Student: The target is a TNase-like domain-containing protein from Magnetospirillum moscoviense: MLAASAAPAAEPLPGPIRAEVLRIIDGDTFQARLRVWLDTEVTVLVRVRRLDTDELHGPCRPRALSARDALTRLLPGWVTLTDIAHDKYGGRVDATVTLPDGTDLAAAMAGWGKACR

The starting design is a 93-residue minibinder: PTFEEEFEEIYKEFEEYLKEAEKILAKETEDGPAKFLEVFLEMISLYQKMEALVKANGNDPEYVKILEKLKKLMKEMAAENERQVRRRERRRQ

Predicted starting complex, target first:
């Protein structure tokens, strides 16, 4: 049997993985340090699944800034990540983000969805 | 299949992900940390399968030693990935 050339599948990794929030990039993206195994940590940019906010360097910067401010207020020091996958646009992972009280972050951010083109 | 054959099969799959992780670290691309995470999680899963198999078969010291070496290597790779992230962050300033 040939060893499968085990190119990582595009399938989401189910988690849960605990992640320390390090900094906010914009309304739908933040940097986190993930505790993946024992004392091993991996730092990545996390894009919040089911959330798409206005671009900071786009035509609706005030809404983009408002979204970033909202994310900053809502994100505590630690969150739980599930359904983790490499972002097809590179540089980030997509994940479902659950707050310590069980709240779905994307749902809490629903008022800041992208409105400008 | 014998214990040794089962362990070897899992170890071969682990080695394929190890090679991929090494390539990711060597290229140092901007999306490297996200790619590394995906590969590293698969390596963890395979490591845990090998660990369970060794435990189920009496914790043969030779195989326990192999597991200890793999764990150390995995920690070193994760540390290198974190060093690359810090270096990239410094270049942004």

Where do they meet?

Tutor: Mostly on the target's strands. Binder helix 2 covers a nonpolar patch including target Leu34, Val36, Trp37, Val42 and Val44, while helix 3 reaches from Trp37 to the polar Thr43, Gln31 and Arg23. All structures and outcomes here are computed, not measured.

Student: Each edit changes the binder, and the start is our first running best. Gln48 grazes target Trp37. True or false: lysine in its place strengthens predicted binding.

Tutor: False; it is essentially unchanged. Lysine also just grazes Trp37, so the edit is dropped.

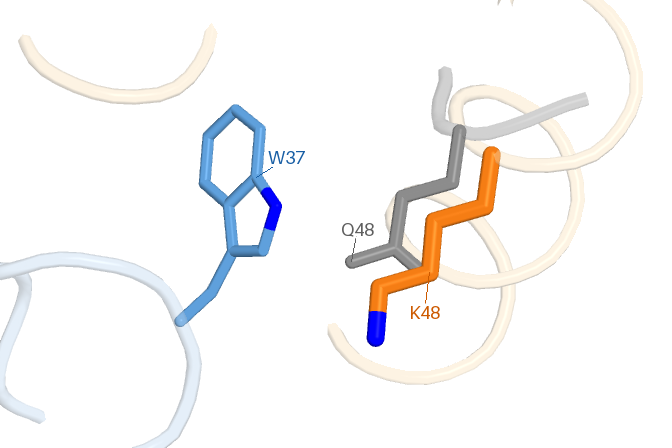
Lysine in place of Gln48 near target Trp37, with old side chains gray, new ones orange and target residues blue. Each close-up shows one of several predicted models, with close polar atoms joined by dashes; the text goes by what most predictions agree on, which may be fewer bonds.

Student: Phe36 rests on target Val42, and Arg92 sits near the like-charged target Arg23. With methionine in place of Phe36 and histidine in place of Arg92, which way would predicted binding move?

Tutor: Sharply downward. Neither new residue keeps a steady contact. Losing the ring against Val42 may outweigh any relief of repulsion, but the edits aren't separated.

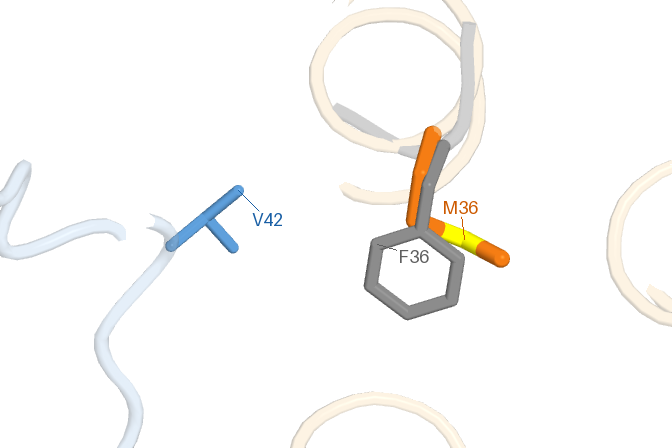
Methionine in place of Phe36, with target Val42.

Student: Tyr17 touches target Pro8, and Lys71 target Trp37 and Leu38. Is a design with lysine in place of Tyr17 and proline in place of Lys71 predicted to bind more tightly?

Tutor: No, less tightly. The Pro8 and Leu38 contacts go, and proline may strain helix 3. Either edit could be responsible.

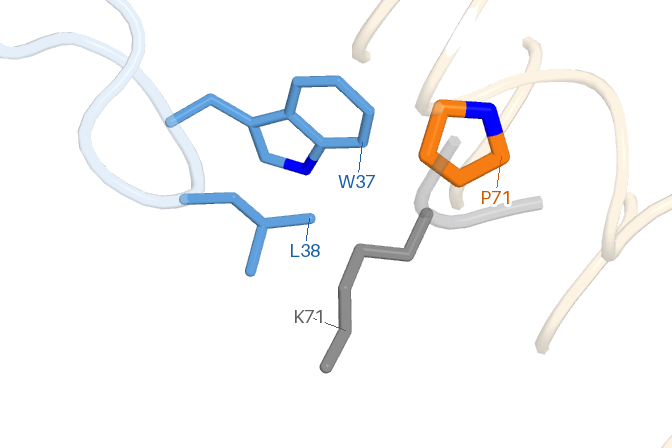
Proline in place of Lys71, with target Trp37 and Leu38.

Student: Glu13 has no steady partner; Glu38 brushes target Pro8, Leu13 and His86. True or false: arginine in place of Glu13 plus alanine in place of Glu38 improves predicted binding.

Tutor: False; it weakens. Arginine finds no partner, and alanine only brushes Leu13. Lost reach at 38 or the added positive charge might explain it.

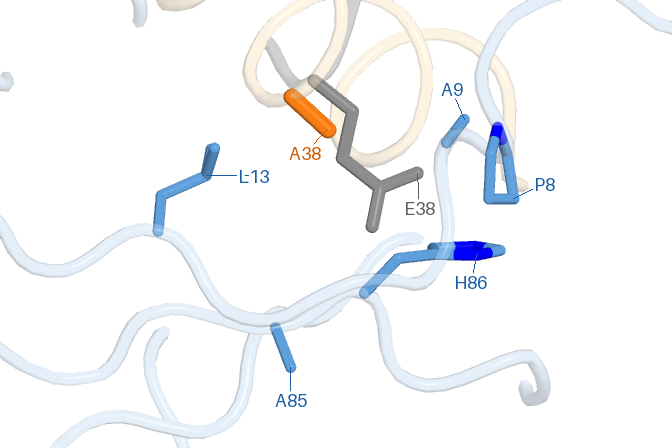
Alanine in place of Glu38, with target Pro8, Leu13 and His86.

Student: Glu42 lightly touches target Leu13. Where would glutamine in its place take predicted binding?

Tutor: Probably nowhere. The light touch persists, and although binder Leu37 gains target Val93, the edit isn't kept.

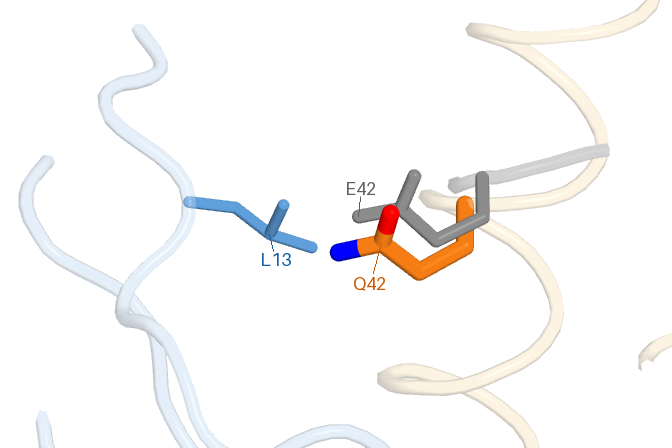
Glutamine in place of Glu42, with target Leu13.

Student: Phe40 lies against target Val36 and Thr40. Does asparagine in its place give tighter predicted binding?

Tutor: No, far weaker. Asparagine only skims Val36 and Val42. A small polar amide is probably a poor cover for this greasy surface.

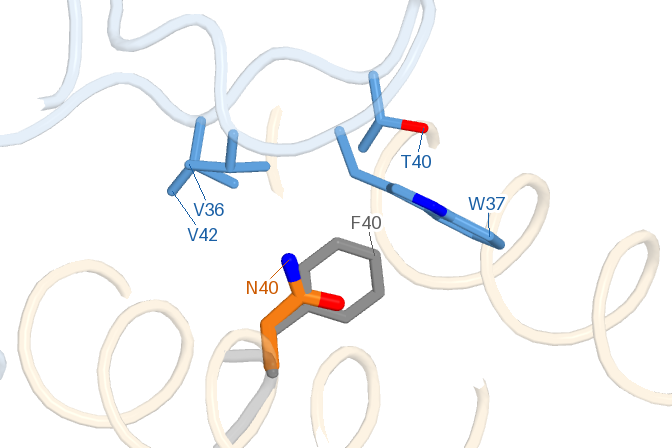
Asparagine in place of Phe40, with target Val36, Thr40 and Val42.

Student: Asn81 grazes target Val42, as Glu42 does target Leu13. True or false: serine in place of Asn81 plus glutamine in place of Glu42 strengthens predicted binding.

Tutor: True, and both enter the running best. Glutamine alone was neutral, which points to serine or the combination. The contacts stay equally faint and don't explain the gain.

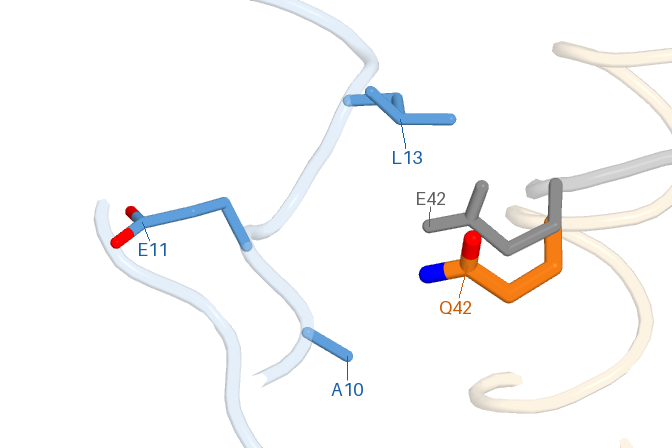
Glutamine in place of Glu42, with target Ala10, Glu11 and Leu13.

Student: Ser81 now grazes target Val42. How would predicted binding respond to glutamate in its place?

Tutor: It would fall. Glutamate makes no steady contact, though binder Glu82 gains a hydrogen bond to Val42's backbone. Position 81 may prefer something small and uncharged.

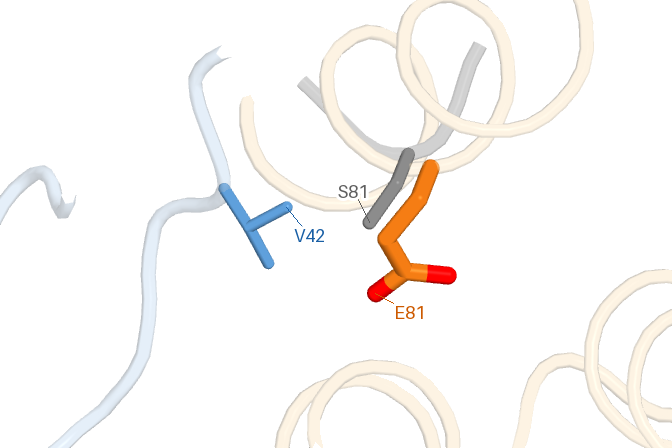
Glutamate in place of Ser81, with target Val42.

Student: Leu37 nestles among target Leu34, Val42 and Val44. Is the design with glutamine in its place expected to bind more tightly?

Tutor: No, far less tightly, and its placement on the target becomes uncertain. Burying an amide among those nonpolar side chains is probably costly.

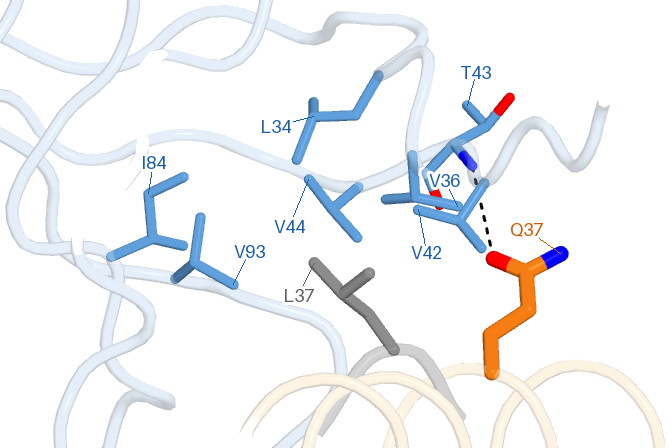
Glutamine in place of Leu37, with target Leu34, Val42 and Val44.

Student: Pro33 skims target Val42, Thr43 and Val44. Glu82 contacts target Glu41, Val42 and Thr43, hydrogen-bonding to Thr43's side chain and backbone. True or false: glutamate in place of Pro33 plus asparagine in place of Glu82 helps predicted binding.

Tutor: False; it weakens. Glu33 meets Val44 and bonds to target Leu45's backbone. Asn82 bonds to the Glu41 and Thr43 backbones but loses the packing and the side-chain bond. Asparagine may be too short, though either edit could contribute.

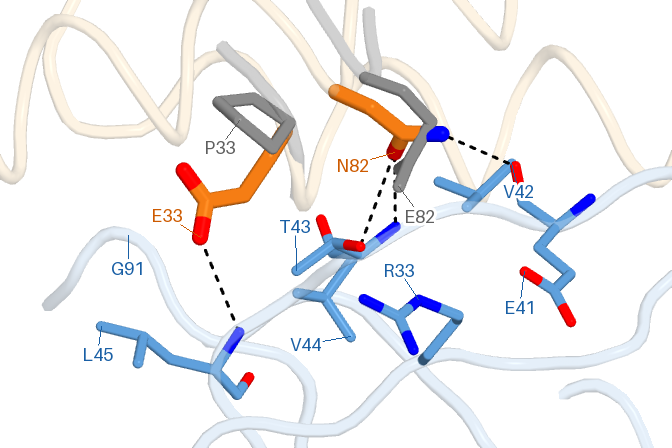
Asparagine in place of Glu82 and glutamate in place of Pro33, with target Glu41 through Leu45.

Student: Ile44 contacts target Val36 and Trp37. With leucine in its place, and glutamine in place of the lightly touching Pro33, which way would predicted binding go?

Tutor: It would stay about level, so neither is kept. Gln33 skims the same residues, and Leu44 holds only Trp37, which may be enough.

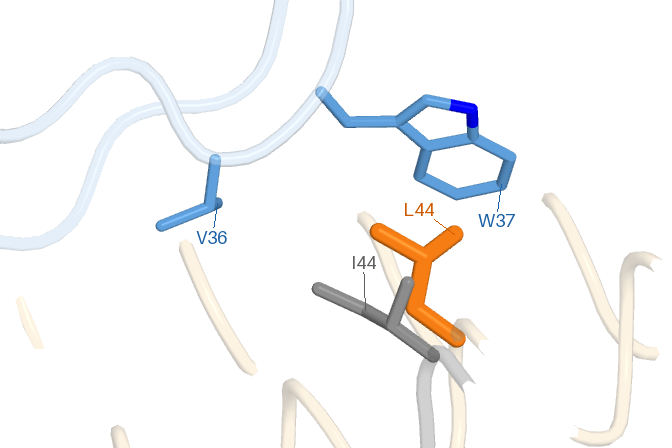
Leucine in place of Ile44, with target Val36 and Trp37.

Student: Leu41 currently touches target Pro14 and Val36. Glu89 forms a salt bridge with target Arg23 and a hydrogen bond with Gln31. Do asparagine in place of Leu41 and aspartate in place of Glu89 tighten predicted binding?

Tutor: Yes, and both join the running best. Asp89 keeps both links, while Asn41 lies against target Leu13. Binder Glu38 gains target Ala10 and a hydrogen bond to His86, though binder Lys35 loses His86 and Leu37 loses target Leu34. Helix 2 may settle differently, but neither edit can take sole credit.

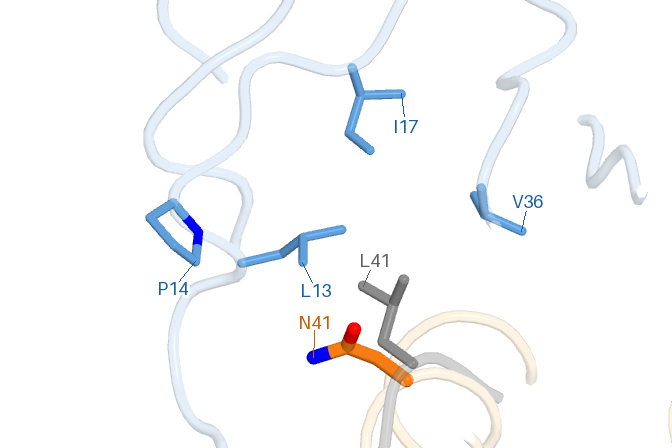
Asparagine in place of Leu41, with target Leu13, Pro14 and Val36.

Student: So Glu38 touches target Ala10 and bonds to His86. True or false: methionine in its place strengthens predicted binding.

Tutor: True, and it is carried forward. Methionine fits against target Pro12, Leu13, Ile84 and Ala85, and binder Lys35 and Leu37 recover their lost contacts. Filling this nonpolar hollow seems worth more than the hydrogen bond; alanine was presumably too short to do so.

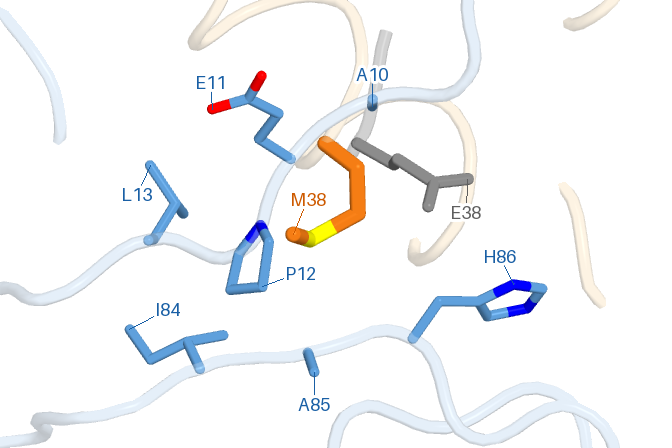
Methionine in place of Glu38, with target Pro12, Leu13, Ile84 and Ala85.

Student: Leu37 now contacts target Leu13, Leu34, Val42 and Val44, and Pro33 still skims target Val42 through Val44. What would methionine in place of Leu37 and glutamate in place of Pro33 do to predicted binding?

Tutor: Lower it. Methionine keeps the same partners and glutamate meets Val44, so contacts don't explain the loss. Both designs containing Glu33 fare worse, but it never appears alone.

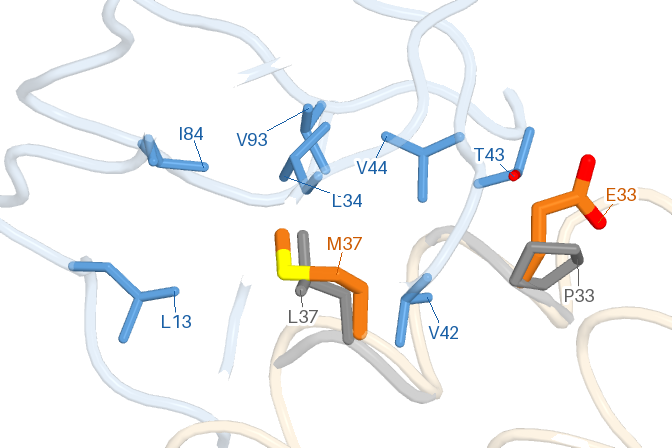
Methionine in place of Leu37 and glutamate in place of Pro33, with target Leu13, Leu34, Val42 and Val44.

Student: Phe36 rests on target Val42, and Glu82 bonds to target Thr43 despite the like-charged Glu41 nearby. Is predicted binding tighter with methionine in place of Phe36 and tyrosine in place of Glu82?

Tutor: No, much weaker. Met36 again loses contact, and tyrosine touches Thr43 without the hydrogen bonds. Both losses plausibly matter.

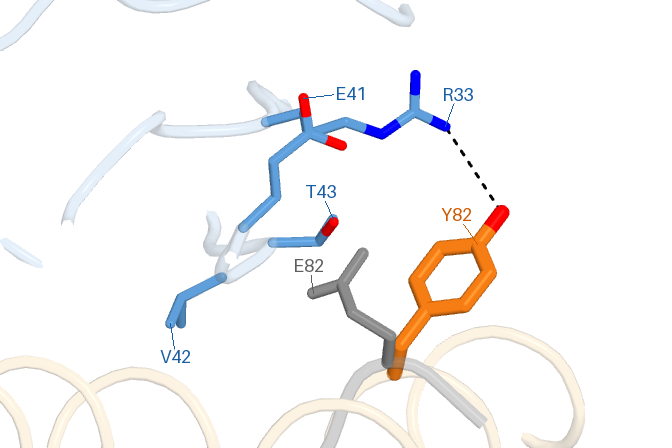
Tyrosine in place of Glu82, with target Glu41, Val42 and Thr43.

Student: Glu9 has no steady partner, and Val39 brushes target Ala10. True or false: arginine in place of Glu9 plus proline in place of Val39 improves predicted binding.

Tutor: False; it declines. Neither holds the target, and binder Leu37 loses target Leu34 and Val44. Proline may distort helix 2, though it isn't tested alone.

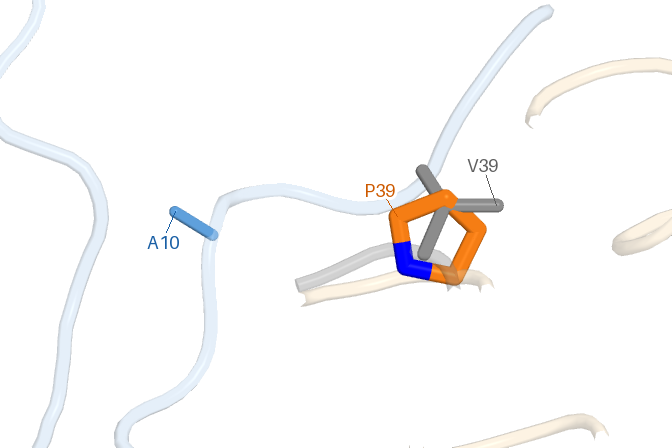
Proline in place of Val39, with target Ala10.

Student: Pro33 skims target Val42 through Val44. Which way would glycine in its place move predicted binding?

Tutor: Downward, with the same light contacts. Since glutamine seemed tolerable, glycine's flexibility may be loosening this end of helix 2.

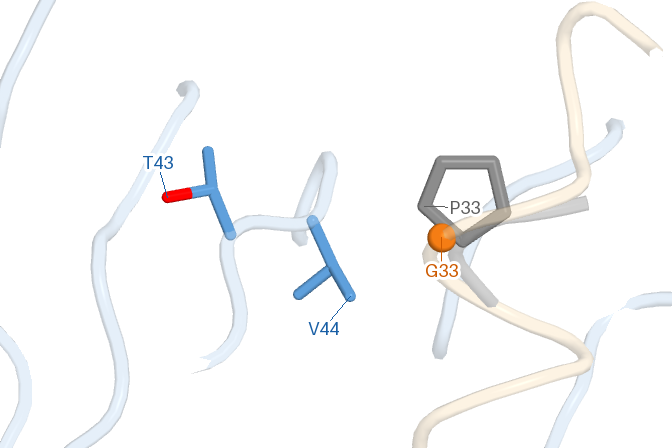
Glycine in place of Pro33, with target Thr43 and Val44.

Student: Glu16 grazes target Pro8, and Glu82 bonds to target Thr43. Do threonine in place of Glu16 and proline in place of Glu82 give tighter predicted binding?

Tutor: No, far weaker. Threonine still grazes Pro8, but proline hardly reaches Thr43. Lost hydrogen bonds and a disturbed helix 3 are the likelier causes.

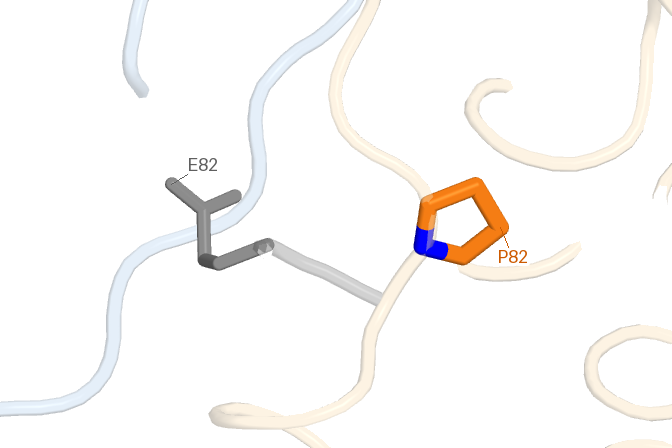
Proline in place of Glu82, with the old binder laid onto the new pose and no target residue close enough to draw.

Student: Asp31 bonds to target His86 and touches Gly91; Phe40 lies against target Val36 and Thr40. True or false: serine in place of Asp31 plus leucine in place of Phe40 strengthens predicted binding.

Tutor: False; it is about the same, and neither is kept. Serine retains only Gly91, and leucine lightly touches Val36, Thr40 and Val42. Given asparagine's result, nonpolar character at 40 may matter more than the ring.

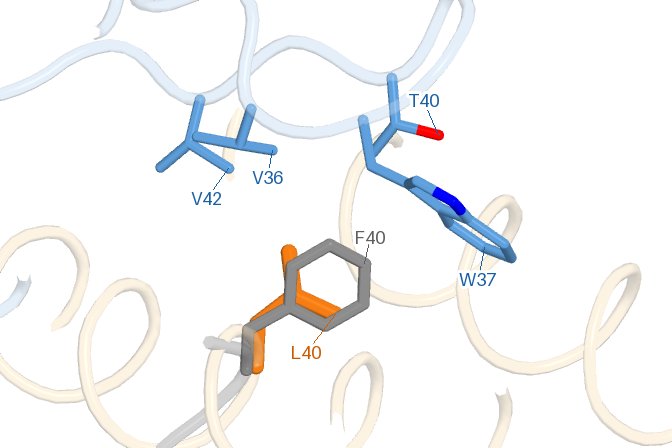
Leucine in place of Phe40, with target Val36, Thr40 and Val42.

Student: Which design is best overall?

Tutor: The one carrying Met38, Asn41, Gln42, Ser81 and Asp89. It has a confidently modelled interface and is predicted to bind far better than the start: PTFEEEFEEIYKEFEEYLKEAEKILAKETEDGPAKFLMVFNQMISLYQKMEALVKANGNDPEYVKILEKLKKLMKEMAAESERQVRRRDRRRQ

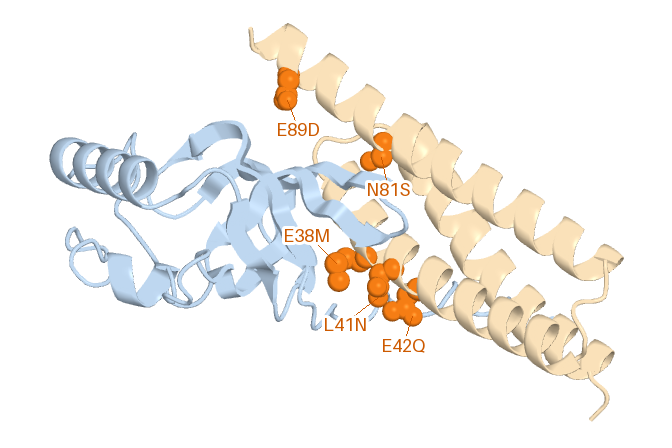
The final complex, with the target pale blue, the binder pale orange and side chains that differ from the start as orange spheres.

Student: What does this target want from a binder?

Tutor: The predictions favor a nonpolar face on helix 2: leucine at 37 against target Leu34, Val42 and Val44, methionine at 38 reaching target Leu13 and Ile84, and phenylalanine or perhaps leucine at 40 over target Val36. Phe36 also looks valuable, though it only changes alongside other edits.

On helix 3, they favor glutamate at 82 bonding to target Thr43, an acid at 89 facing target Arg23 and Gln31, and a small residue at 81. They disfavor polar amides at 37 and 40, although asparagine suits 41 when paired with Asp89. They also argue against glycine at 33, glutamate at 81 and, less directly, proline within the contacting helices.